# Fitting a nanobody to RimM

How does a binder cover an oily surface that has negative charges right beside it? This site on ribosome maturation factor RimM, from Ferroacidibacillus organovorans, mixes leucine-rich strands, loops with exposed backbone, and acidic side chains. Burying the hydrocarbon is favorable, but polar groups that lose their water need new partners.

Every structure and outcome here is a computational prediction about the interface, not a measurement.

The target sequence: MIAVGLIHGTHGLNGELKVESRTDFPDLRFVPGSRLFLLKKNIQDEGLAIPVVVEAASVYKRGYLLSFVGYRSITAVETWQGGTLKVPESEMPKLPEGEYYIRDLLECHVYDEMDNRIGVVTNVLTPGANDVYEVKADDGKLLLIPAIKECILSVEPDKKRMTIHVMPGLFDES

The starting nanobody: QVQLQESGGGLVQAGGSLRLSCAASGSISSSNLVGWYRQAPGKQREFVAISRRGATASAGSVKGRFTISRDNAKNTVYLQMNSLEPEDTAVYYCNVNIDKVDYWGQGTQVTVSA

Numbering runs sequentially along each chain, without an antibody scheme. Residues mentioned with numbers above 114 are RimM's, and the rest are the binder's.

Initially, the binder's L33 in CDR1 nestles against RimM's L125, P127 and V132. CDR2 covers the strand bearing L142 and L144, while CDR3 meets the loop around P127. Each trial alters the baseline, meaning the best design so far.

## 1. What does R53T+T56R+S58D do?

It underperforms in silico. In CDR2, T53 gives up most of arginine's contact with RimM's L142, and R52 loses L125. R56 gains a salt bridge and a backbone hydrogen bond with D172, but D58 brings a negative charge near that same aspartate and lacks serine's backbone bond to L170. Repulsion and lost packing may outweigh the new attraction.

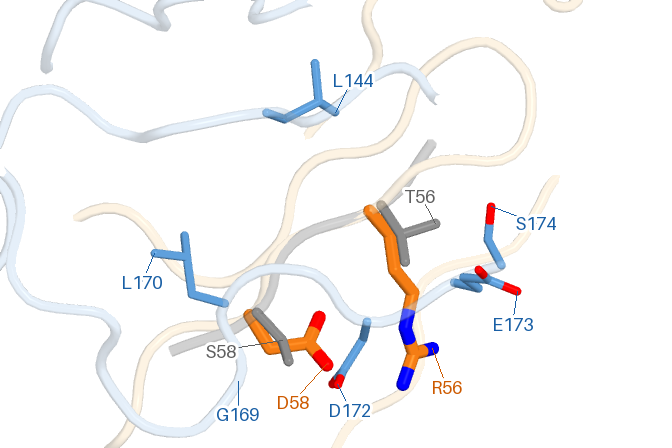
T56R+S58D near RimM's G169, L170 and D172, with old side chains gray, new ones orange and target residues blue. Only one of the repeated predictions is pictured each time, with dashes for its possible hydrogen bonds; the description keeps to bonds found in a majority of the models.

## 2. How does G54T+A55W+D102F fare?

The predicted loss is large, and the variant cannot be placed reliably on RimM. In the baseline, little A55 lies against the target's L142 and L144, and D102 hydrogen-bonds to the G128 backbone. Tryptophan may be too bulky at 55, and phenylalanine's side chain cannot make that bond.

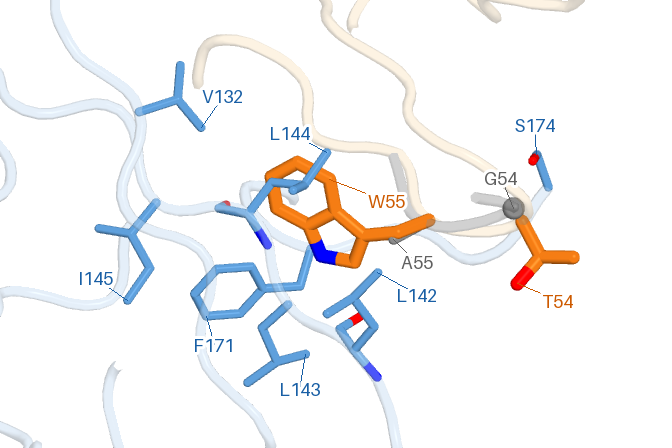
G54T+A55W laid onto the baseline's pose, near RimM's L142, L143 and L144.

## 3. What comes of A57S+D102Y?

It roughly ties in silico, so the baseline stays. S57 hydrogen-bonds to the backbone of RimM's L144 but gives up contact with L170. In CDR3, Y102 leans on T126 and P127 while forfeiting the bond to G128. R52 also loses L125, and S58 its bond to L170. These exchanges appear to cancel.

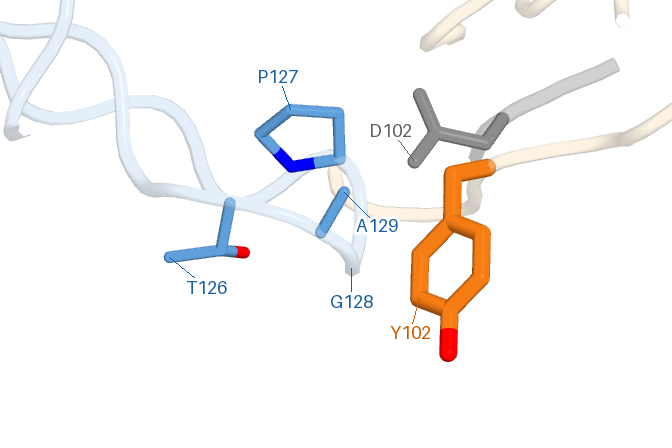
D102Y beside RimM's T126, P127, G128 and A129.

## 4. What happens with R52N+G54S+A57P?

This variant underperforms badly in silico, with no dependable binding geometry. Asparagine cannot reproduce R52's salt bridge to RimM's E134. Proline may also distort CDR2 where A57 rests against L144 and L170.

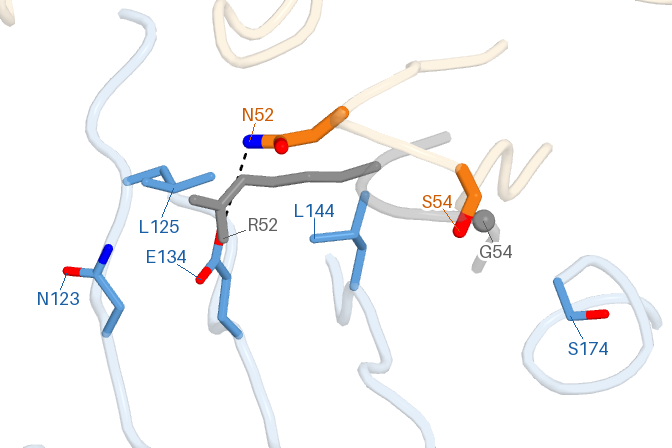
R52N+G54S with RimM's L125, E134 and L144.

## 5. Where does R53G+A55L+T56G lead?

It leads to a predicted loss, and the new contacts are uncertain. R53G removes a side chain that lies along RimM's L142, while A55L adds bulk against the same strand. The glycines could also loosen CDR2, making it costlier to hold in place.

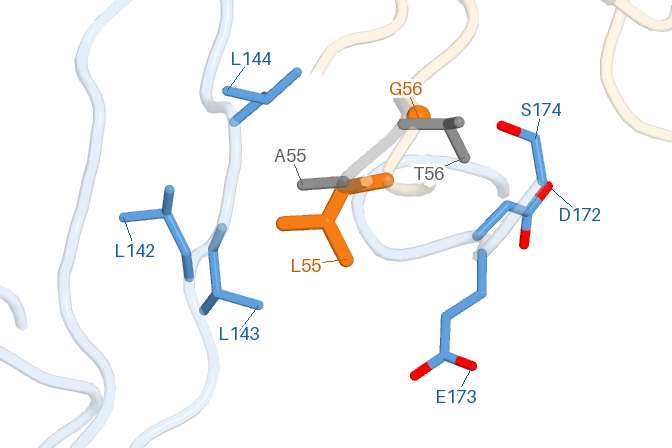
A55L+T56G near RimM's L142, L144 and D172.

## 6. What is the effect of S51R+A55P?

The result is a large predicted loss, without a trustworthy model of the complex. The binder's S51 only grazes RimM's L144, and a long, charged arginine may not fit there. Proline at 55 removes a backbone NH and could bend the turn that meets L142 and L144.

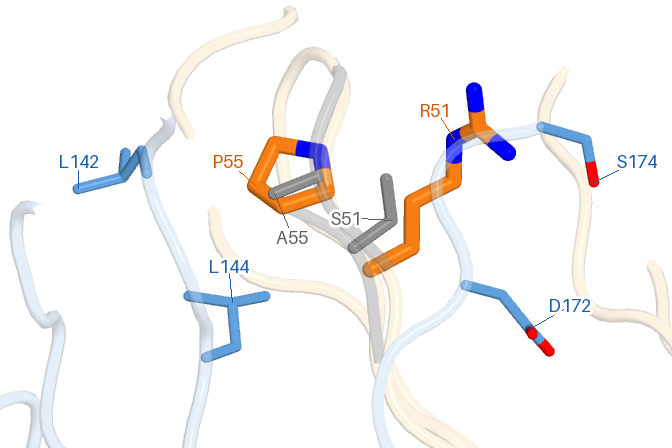
S51R+A55P alongside RimM's L142 and L144.

## 7. How does R52E+R53W+S58H compare?

It underperforms by a wide margin in silico, and its position on RimM is unresolved. E52 puts an acid where arginine pairs with the target's E134, which suggests repulsion. Larger rings at 53 and 58 may also disturb the contacts with L142 and G169.

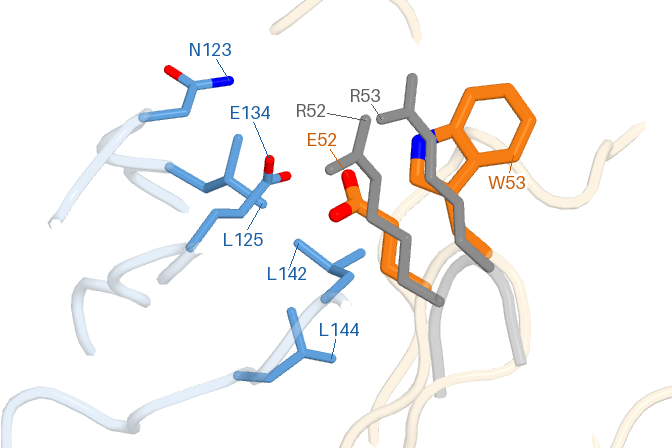
R52E+R53W with RimM's L125, E134, L142 and L144.

## 8. What follows from L33I+G54A+N95T?

A large predicted loss follows, with no reliable contacts to explain it. Isoleucine reshapes the side chain facing RimM's L125, P127 and V132, while N95 in CDR3 only skims P127 to begin with. G54 has no steady target contact, but its turn may need a backbone shape that glycine adopts most easily.

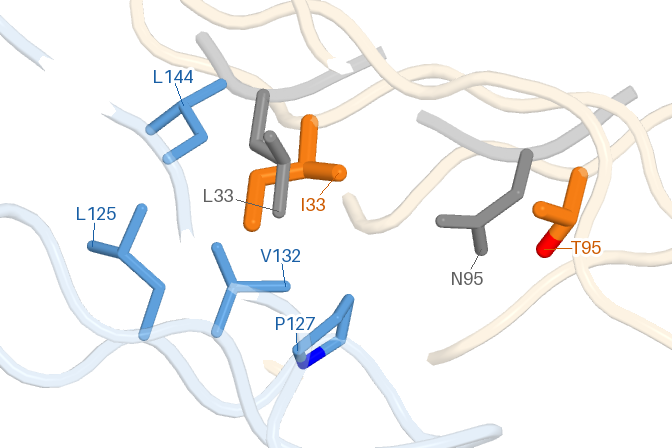
L33I+N95T near RimM's L125, P127 and V132.

## 9. What does R52Y+G54S+A57V change?

It brings a predicted loss. Y52 still touches RimM's L125 and L144, and the E134 salt bridge passes to R53. S54 makes only glancing contact, and V57 trades L170 for P146. Elsewhere, I50 loses L144, W104 loses A129, and S58 loses its backbone bond to L170, so the larger residues may be nudging the binder out of position.

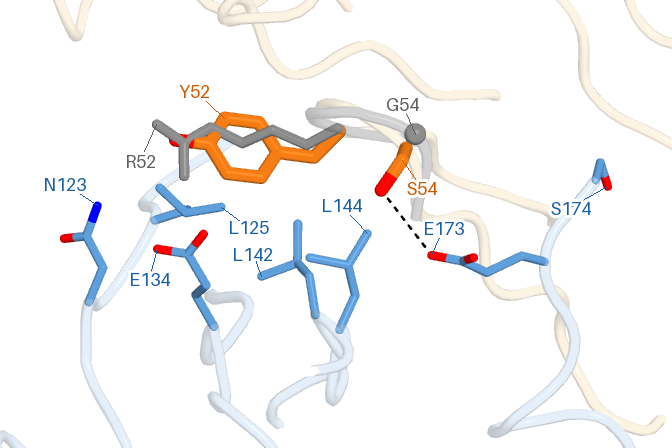
R52Y+G54S beside RimM's L125, E134, L142 and L144.

## 10. How does R52E+N97S turn out?

The pair underperforms in silico. E52 keeps contact with RimM's L144 but loses L125 and sits near the negative E134, a likely penalty even though R53 takes over the salt bridge. S58's backbone bond to L170 also disappears. In CDR3, S97 hardly reaches P127, much like the asparagine it replaces.

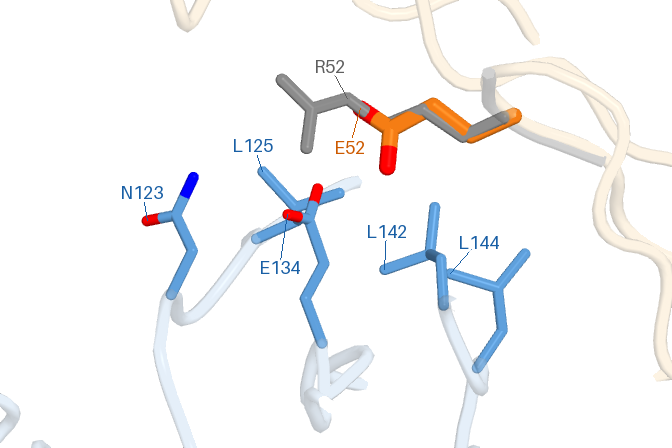
R52E with RimM's L125, E134 and L144.

## 11. What happens with N32D+N97W?

It strongly outperforms in silico and becomes the baseline. Where N97 merely brushes the target loop, W97 lies against L125, T126 and P127, and the framework's Y37 gains a hydrogen bond to RimM's N130. A broad indole ring suits leucine and proline surfaces. Position 32 in CDR1 has no steady target contact before or after, so tryptophan is the likelier cause, though neither substitution is tested alone.

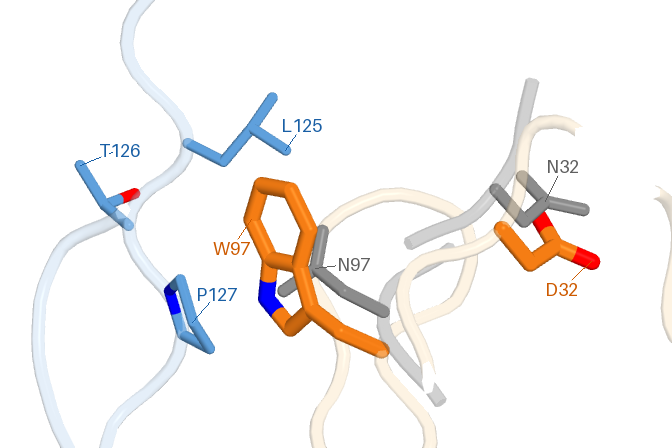
N32D+N97W with RimM's L125, T126 and P127.

## 12. What does L33D+S58A do?

The predicted loss is large, and no convincing complex emerges. Aspartate brings charge to the nonpolar patch of RimM's L125, P127 and V132, where shedding water would be costly. That seems the likelier problem, since S58 only grazes M167 in this baseline.

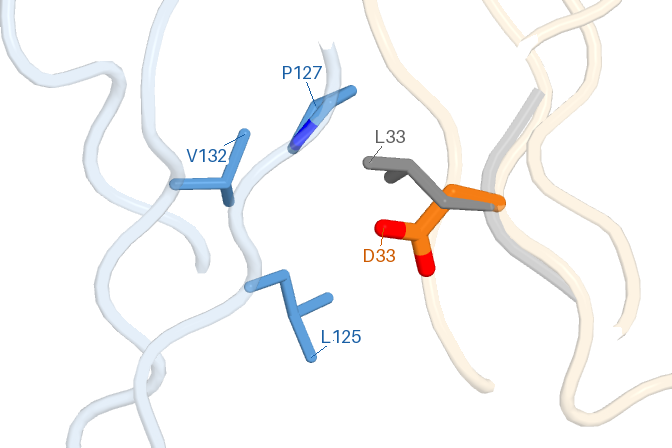
L33D laid onto the baseline's pose, by RimM's L125, P127 and V132.

## 13. How does R52L+R53K+A59G fare?

It yields a predicted gain, and all three substitutions carry forward. L52 rests against RimM's E134 and L144, while K53 supplies the E134 salt bridge and keeps contact with L142. G59 makes little contact. S58 gains a backbone hydrogen bond with G169, as the framework's K63 lets go of P168 and G169.

The salt bridge also moves to position 53 in trials 9 and 10, so that shift alone cannot explain the gain. Leucine may fit better than tyrosine or glutamate, but lysine and glycine could contribute too.

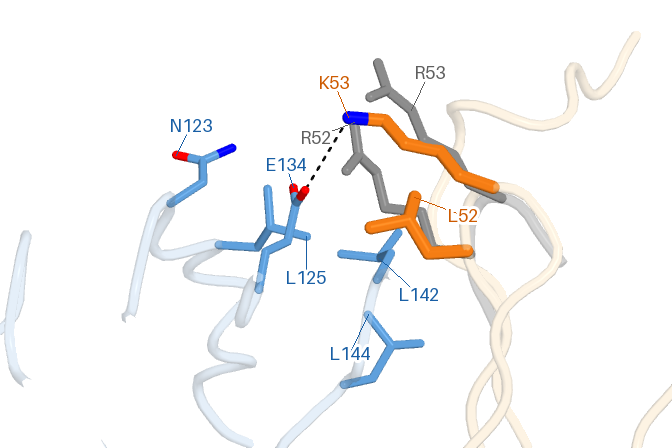
R52L+R53K beside RimM's E134, L142 and L144.

## 14. What comes of L33T+G54P+S58G?

In silico it underperforms severely, leaving the binder's placement uncertain. Threonine offers less nonpolar surface to RimM's L125, P127 and V132. In CDR2, proline constrains the turn, and glycine removes the serine hydroxyl that bonds to the G169 backbone. Any of these could matter.

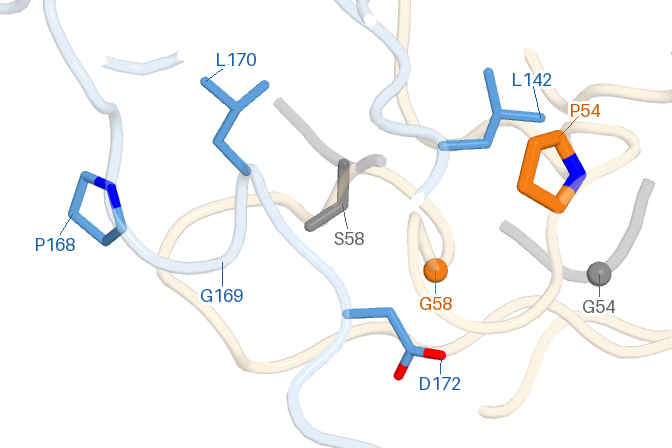
G54P+S58G laid onto the baseline's pose, near RimM's L142, G169 and D172.

## 15. Where does L33I+S58T lead?

The outcome is a predicted loss, which the contacts do not clearly explain. I33 meets the same target residues as leucine. T58 keeps the side-chain bond to RimM's G169, while its backbone bond moves to L170. D102 loses its packing against P127, perhaps because branching close to the backbone at 33 or 58 subtly shifts the fit.

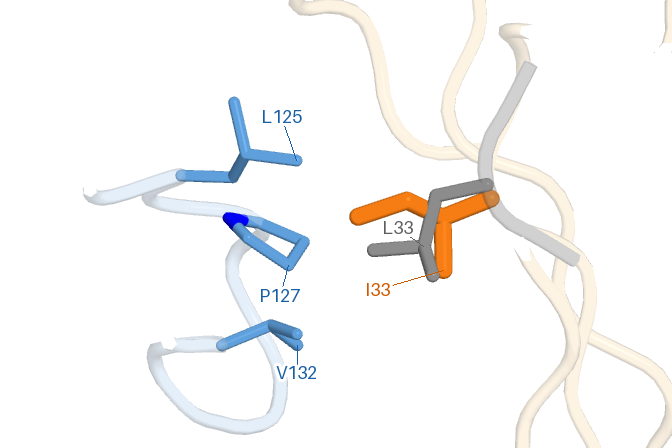
L33I with RimM's L125, P127 and V132.

## The resulting design

The best design comes from trial 13 and carries N32D+R52L+R53K+A59G+N97W. It far outperforms the start in silico, and its interface is predicted with confidence.

Its sequence: QVQLQESGGGLVQAGGSLRLSCAASGSISSSDLVGWYRQAPGKQREFVAISLKGATASGGSVKGRFTISRDNAKNTVYLQMNSLEPEDTAVYYCNVWIDKVDYWGQGTQVTVSA

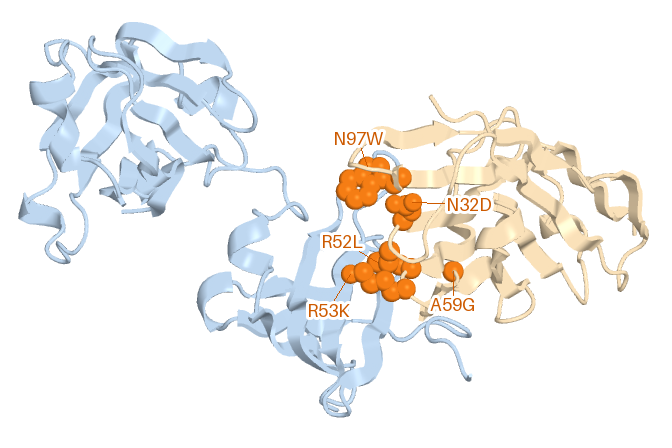
The whole final complex, with RimM pale blue, the binder pale orange and side chains that differ from the start as orange spheres.

## What RimM wants from a binder

The predictions favor nonpolar cover for RimM's L125 and P127, from leucine at binder position 33 and tryptophan at 97. Along the target's L142 and L144, they favor aliphatic I50 and L52, small residues at 55 and 57, and a positive side chain within reach of E134, here K53.

Around that core, the binder's S58 and D102 hydrogen-bond to the target backbone at G169 and G128. The framework takes part too: Y37 bonds to N130, F47 covers P146 and I148, and W104 meets A129.

Because substitutions come in groups, single-position lessons remain inferences. Still, every variant that replaces L33, G54 or A55 underperforms in silico. The predictions favor keeping those residues and avoiding prolines in CDR2, bulk at 55, and acids at 52 or 58, where they would face RimM's E134 and D172.